# Editing a minibinder against a lytic transglycosylase

The target is a lytic transglycosylase from Oceanospirillaceae, or possibly one domain of it.

Target sequence: MLHQTLFTVLITACLSVQADPLASTMADEYQTLINHEEYSRAAHLADQMTLMEPDSERARFYLLYACKKAGEPIPDGITLKWPTNESSAYYDQLAADFGLQTH

The site is mostly helical, combining leucines, methionines and other nonpolar residues with charged and polar side chains. The binder, 92 residues long, meets it with three helices.

Starting design: MSKKRELLRQLLKRNKKLAFFIIAIQIIDLRLSSGRHRGADDDADDDDNDDHDDEYQELKKAKKIIIKELEKAIEEADDDTKELVREVLRED

The two are predicted to dock like this:
Amino acid sequence: MLHQTLFTVLITACLSVQADPLASTMADEYQTLINHEEYSRAAHLADQMTLMEPDSERARFYLLYACKKAGEPIPDGITLKWPTNESSAYYDQLAADFGLQTH
Amino acid sequence: MSKKRELLRQLLKRNKKLAFFIIAIQIIDLRLSSGRHRGADDDADDDDNDDHDDEYQELKKAKKIIIKELEKAIEEADDDTKELVREVLRED
């Protein structure tokens, strides 16, 4: 992997109009926000990830996870296949299936 | 569905470049507002390291560049798309 800063990746993705590098950058930033327990900001970012990738189960799960951890409602119009009233441990285990590191 | 979310969805369909610039600005703003990552922490640099300031300044430079490119792309867009961008930015 090239050692690119957030600055370089964002500029390049926007100028070339490449959705994949932008989405990958969003996922990396989401993980950083989760690591620092900034769940409300992670939810905001995940909401935009669902716009970028409407068919992505990972984006939808990221939104569910961050909203649950933040104690915030999930935005209307987001179809989920996971229960929304489970323990935190349930979502932490499920997060591993999507490559999300939790504690 | 929130009004901003729907407006941004419409913009993504009309002009991906404009939507990507707006999303990138939001990502930068998320990083800039994080106390743990930006060097506004008075006690973070007991070792005389000011990496926080350098990264903060680099992100501010990136935001300025993206805003300039956004402004150029808006001027090139048709009138309907310009209005949509104005509505998206109004919801920020």

All structures and outcomes here are computed, so each verdict reflects a predicted interface and not a measured affinity. Each candidate is made from, and compared with, the best design so far, called the working design. Edited residues always belong to the binder.

## Lys16 to Phe

Problem: Lys16, in helix 2, rests against target Val17. What does an aromatic ring do here?

Solution: The predicted effect is neutral, and Lys16 stays. Phe adds target Ala19 and Met52, but binder Phe20 loses those same partners, so the ring may merely redistribute the packing.

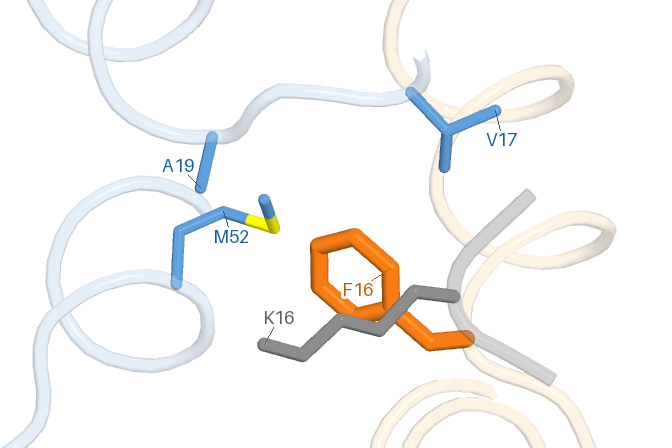
Lys16 to Phe, with the old side chain gray, the new one orange, and target Val17, Ala19 and Met52 blue. The close-ups each come from a single predicted structure, whose polar contacts are dashed; the discussion ignores those that don't recur across predictions.

## Phe21 to Leu and Glu58 to Arg

Problem: Phe21 in helix 2 contacts target Cys14, while Glu58 in helix 3 grazes target Thr5 and Phe7. How do these edits fare together?

Solution: The candidate scores about level with the working design and is set aside. Leu still meets Cys14. Arg settles against Phe7 as binder Ile65 leaves it, possibly an even trade.

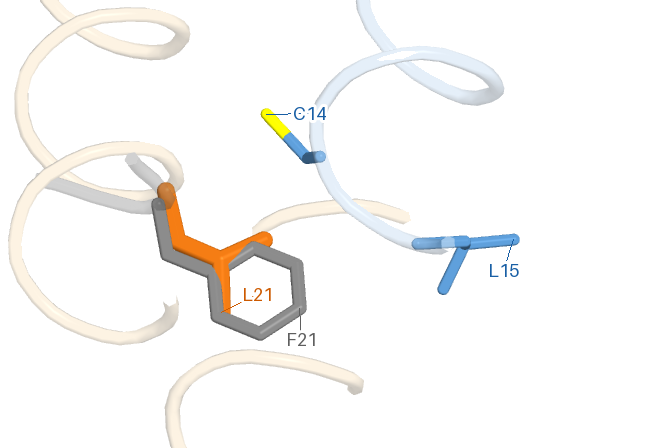
Phe21 to Leu, beside target Cys14 and Leu15.

## Phe20 to His

Problem: Phe20, in helix 2, nestles among target Val17, Gln18, Ala19, Leu22 and Met52. Does a smaller, more polar ring matter?

Solution: Predicted affinity hardly changes, and Phe20 stays. His retains only Leu22 and Met52, suggesting that a ring against those residues may suffice.

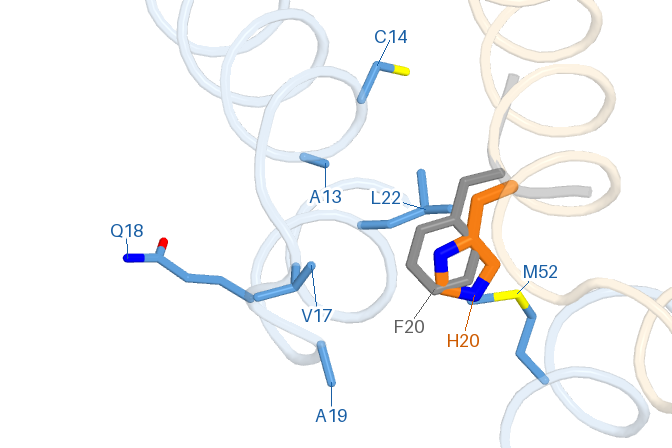
Phe20 to His, with target residues including Val17, Leu22 and Met52.

## Arg5 to Tyr and Ile28 to Thr

Problem: Arg5, in helix 1, forms a salt bridge with target Asp47, hydrogen-bonds to Thr50 and touches Leu51. Ile28, in helix 2, meets target Leu10. What follows from replacing both?

Solution: The candidate underperforms in silico and is dropped. Its placement on the target is too uncertain to describe contacts. Tyr cannot form the salt bridge and Thr offers less nonpolar surface, so either edit could be responsible.

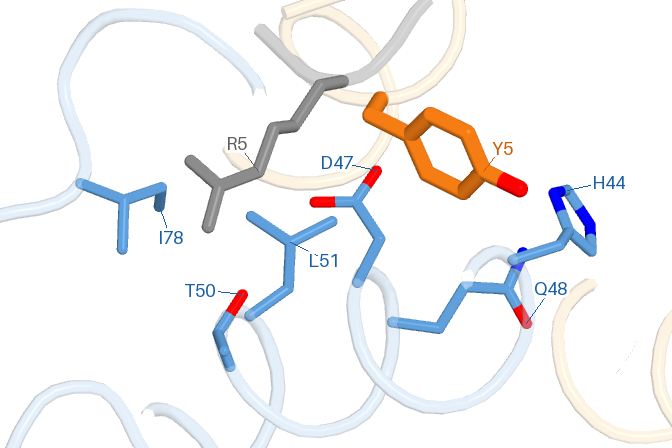
Arg5 to Tyr, overlaid on the earlier design's pose, near target Asp47, Thr50 and Leu51.

## Lys4 to Phe

Problem: Lys4, in helix 1, only brushes target His44. What comes of exchanging its charge for a ring?

Solution: The predicted effect is positive, and Phe4 joins the working design. It makes just a glancing contact with target Gln48, so the contacts do not explain the gain.

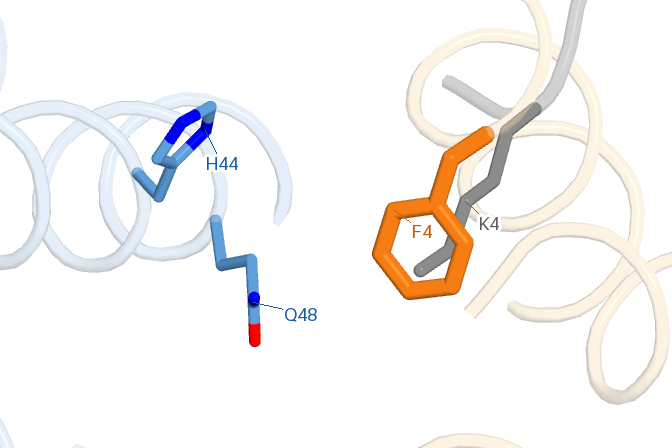
Lys4 to Phe, near target His44 and Gln48.

## Leu30 to Ala

Problem: Leu30, in helix 2, lies against target Arg41. How does a shorter side chain compare?

Solution: The edit is expected to reduce affinity, so Leu30 remains. Ala scarcely reaches Arg41. Leucine's length probably helps cover the hydrocarbon portion of that arginine.

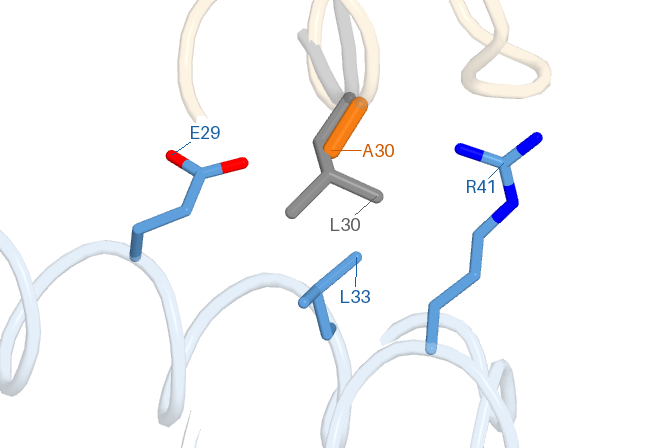
Leu30 to Ala, with target Glu29, Leu33 and Arg41.

## Arg9 to Val

Problem: Arg9, in helix 1, leans on target Leu51. Does a small nonpolar residue suit this spot?

Solution: The candidate scores far below the working design and is discarded. Val still touches Leu51, but binder Arg5 loses its hydrogen bond to target Thr50. Valine branches close to the backbone and is poorly suited to helices, so it may unsettle this segment.

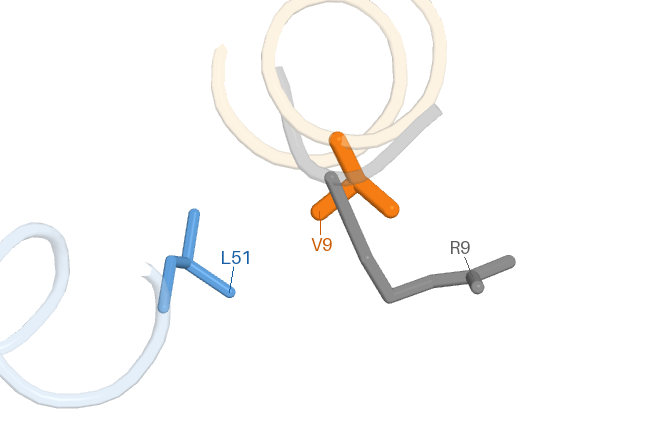
Arg9 to Val, beside target Leu51.

## Met1 to Phe and Leu8 to Phe

Problem: Met1, in the N-terminal loop, skims target Asp76, and Leu8, in helix 1, contacts target Gln48 and Leu51. What do rings at both positions do?

Solution: The predicted effect is strongly negative, and neither edit is kept. Phe1 spreads across target Ala43, His44, Asp47, Cys67 and Pro75, while Phe8 keeps Gln48 but loses Leu51. That loss, or crowding near Asp47, may outweigh the added packing, though the edits cannot be separated.

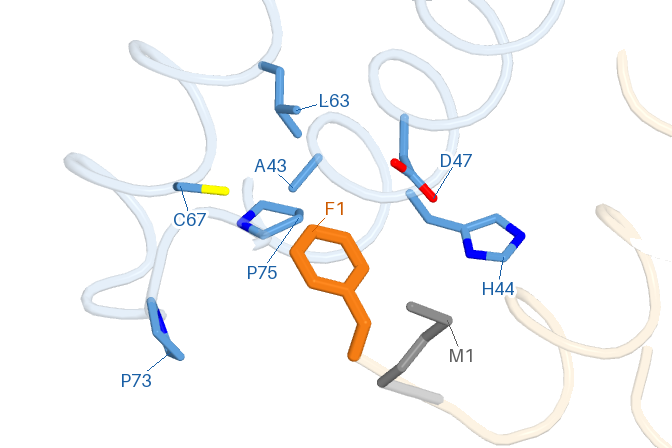
Met1 to Phe, with the old binder overlaid on the new pose, near target His44, Asp47 and Pro75.

## Arg5 to Phe

Problem: Arg5 still engages target Asp47, Thr50 and Leu51 from helix 1. What happens when it alone becomes aromatic?

Solution: The candidate underperforms by a wide margin in silico, so Arg5 stays. No reliable binding arrangement emerges, as with the Tyr5 candidate. Both results suggest that arginine's salt bridge and hydrogen bond help position the binder.

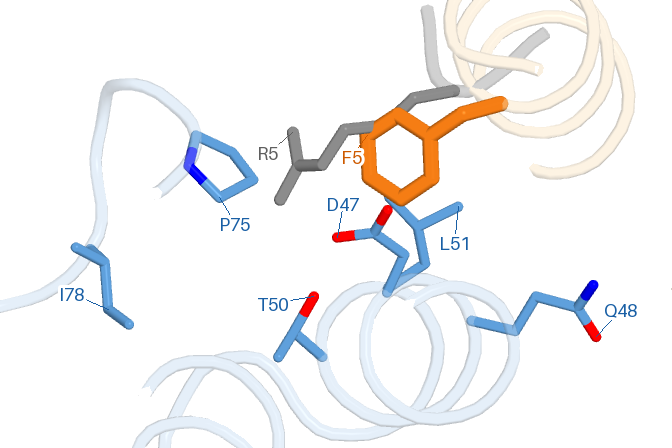
Arg5 to Phe, near target Asp47, Thr50 and Leu51.

## Phe21 to Met

Problem: Phe21, in helix 2, sits against target Cys14. How does a flexible, sulfur-containing chain compare?

Solution: The two designs are about even in silico, and Phe21 is retained. Met preserves the Cys14 contact, as Leu did, so this position seems to accept various nonpolar shapes.

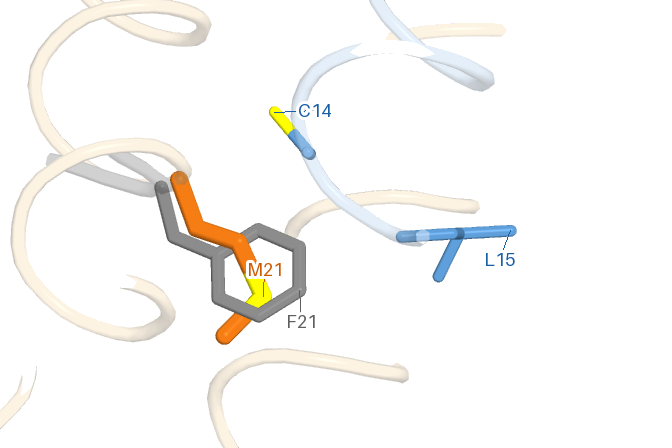
Phe21 to Met, beside target Cys14 and Leu15.

## Phe20 to Leu

Problem: In helix 2, Phe20 now touches target Cys14, Val17, Gln18, Ala19, Leu22 and Met52. What is the effect of an aliphatic replacement?

Solution: This candidate scores below the working design, which keeps Phe20. Leu holds on to Val17, Leu22 and Met52 only. Because His also shed contacts without a clear penalty, a flat ring may matter more here than hydrophobicity alone.

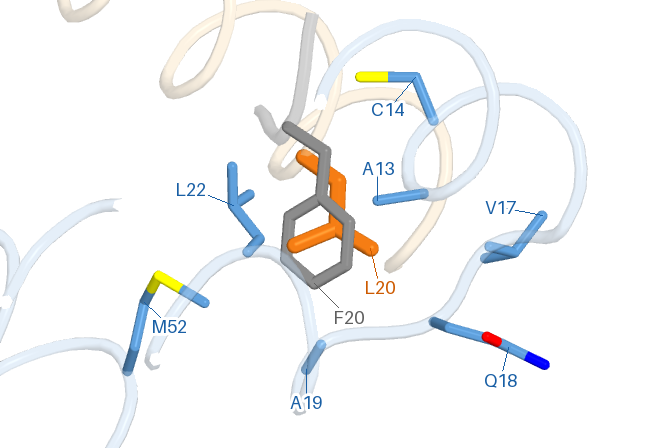
Phe20 to Leu, with target residues including Val17, Leu22 and Met52.

## Leu12 to Phe

Problem: Leu12, in helix 1, meets target Leu51. How does a larger nonpolar side chain fare?

Solution: The edit is expected to enhance affinity and is carried forward. Phe reaches both Leu51 and target Met52, while binder Ile23 gives up Met52. The broad ring plausibly covers this nonpolar patch better, although new contacts from helices 2 and 3 may contribute.

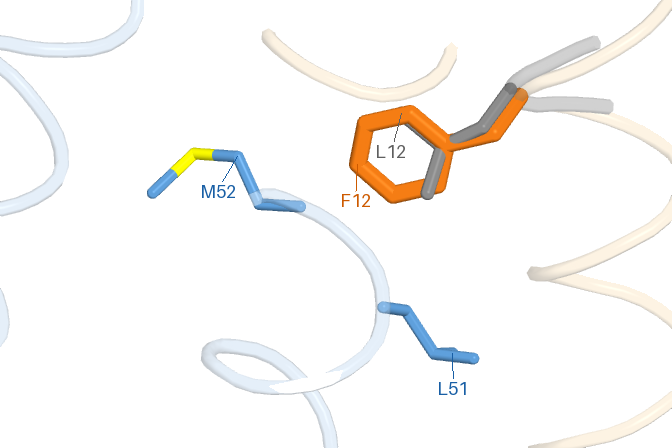
Leu12 to Phe, beside target Leu51 and Met52.

## Met1 to Arg

Problem: Met1, at the binder's tip, has only a faint contact with target Asp76. What does a positive side chain do there?

Solution: The predicted effect is negative, and Met1 stays. Arg finds no lasting partner, and binder Ala24 and Ile27 lose touch with target Leu10. How the edit would cause these distant shifts is unclear.

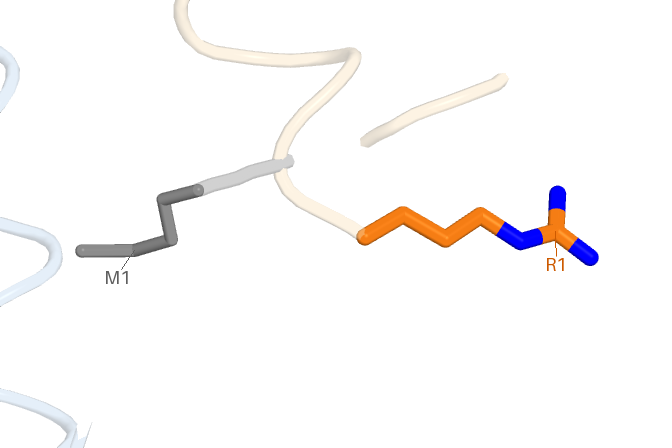
Met1 to Arg, with the old binder overlaid on the new pose and no target residue near enough to draw.

## Lys16 to Arg and Ile28 to Leu

Problem: In helix 2, Lys16 touches target Val17 and Ile28 touches target Leu10. What comes of two conservative edits?

Solution: The candidate outperforms the working design in silico, and both edits are adopted. The old contacts persist, and Arg adds a hydrogen bond to the backbone of target Met52. That bond may help, as may leucine's greater preference for helices, but neither edit can be credited alone.

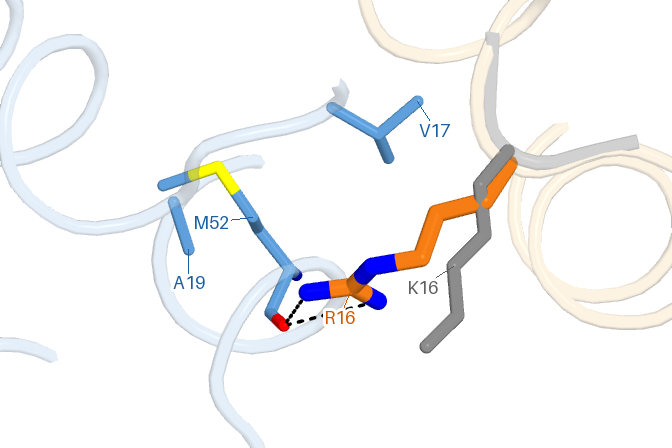
Lys16 to Arg, with target Val17, Ala19 and Met52.

## Arg16 to Trp

Problem: Arg16 now links helix 2 to target Val17 and the Met52 backbone. How does a bulky indole compare?

Solution: It is expected to reduce affinity sharply, so Arg16 remains. Trp contacts target Val17 and Ala19, but the hydrogen bond disappears and binder Phe20 loses Ala19. Since Phe was tolerated in place of Lys, the cost may come from giving up arginine's bond, from tryptophan's greater bulk, or both.

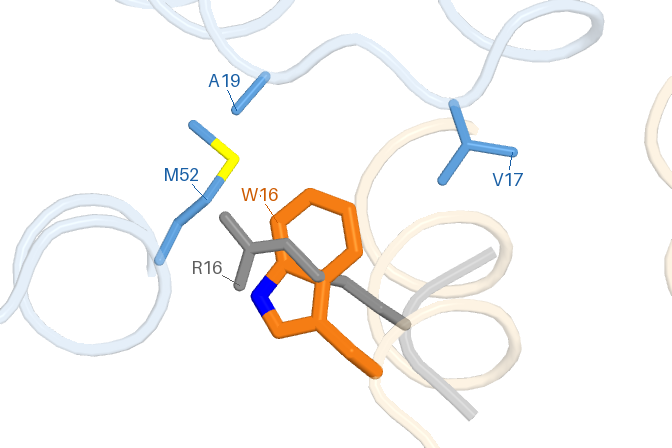
Arg16 to Trp, with target Val17, Ala19 and Met52.

## Arg38 to Glu

Problem: Arg38 lies in a loop and has no persistent contact with the target. Does reversing its charge matter?

Solution: The prediction is essentially unchanged, and Arg38 is kept. Glu finds no regular partner either, which probably explains the indifference.

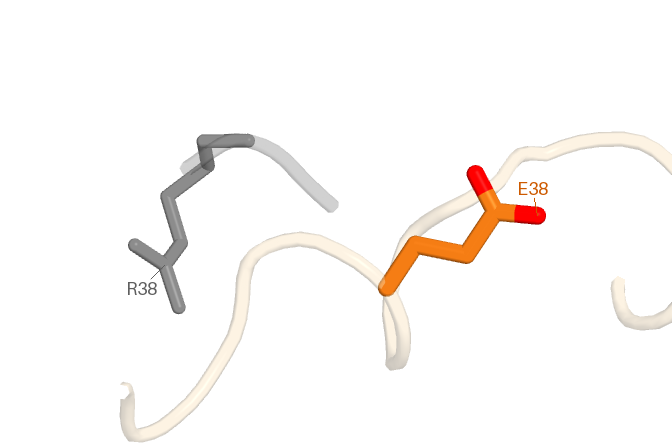
Arg38 to Glu, with the old binder overlaid on the new pose and no target residue close enough to show.

## The resulting design

The best design overall carries Lys4 to Phe, Leu12 to Phe, Lys16 to Arg and Ile28 to Leu. It scores far above the starting design, and its interface is predicted with confidence.

Final design: MSKFRELLRQLFKRNRKLAFFIIAIQILDLRLSSGRHRGADDDADDDDNDDHDDEYQELKKAKKIIIKELEKAIEEADDDTKELVREVLRED

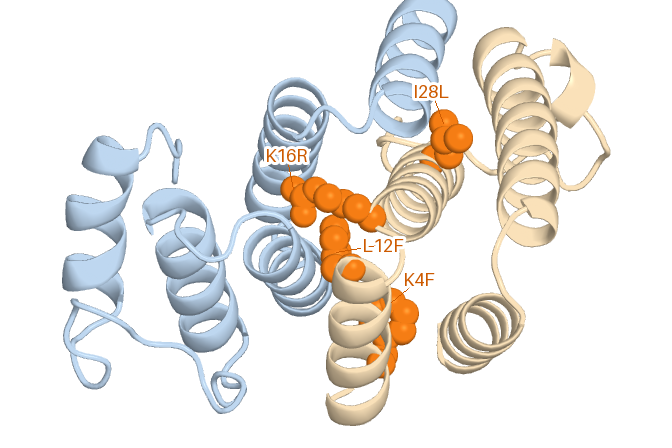
The final complex, with the target pale blue, the binder pale orange and side chains that differ from the start as orange spheres.

## What this target wants from a binder

In binder helix 1, the predictions favor Arg5 paired with target Asp47 and Thr50, and Leu8, Arg9 and Phe12 gathered around target Leu51, with the ring extending to Met52. They also favor Phe4, which in the final model rests on target His44 and Gln48.

In helix 2, they favor a flat ring at position 20 against target Leu22 and Met52, leucine's reach at position 30 toward target Arg41, and Arg16 together with Leu28. Position 21 appears content with several nonpolar side chains. Helix 3 adds packing on target Phe7, Leu10 and Ile11, though its preferences are little explored.

The predictions argue against aromatics at position 5, Val at 9, Trp at 16, Leu at 20, Ala at 30, Arg at 1, and Phe at 1 and 8 together. Added bulk appears useful only in particular places, where it leaves the existing polar anchors and key packing intact.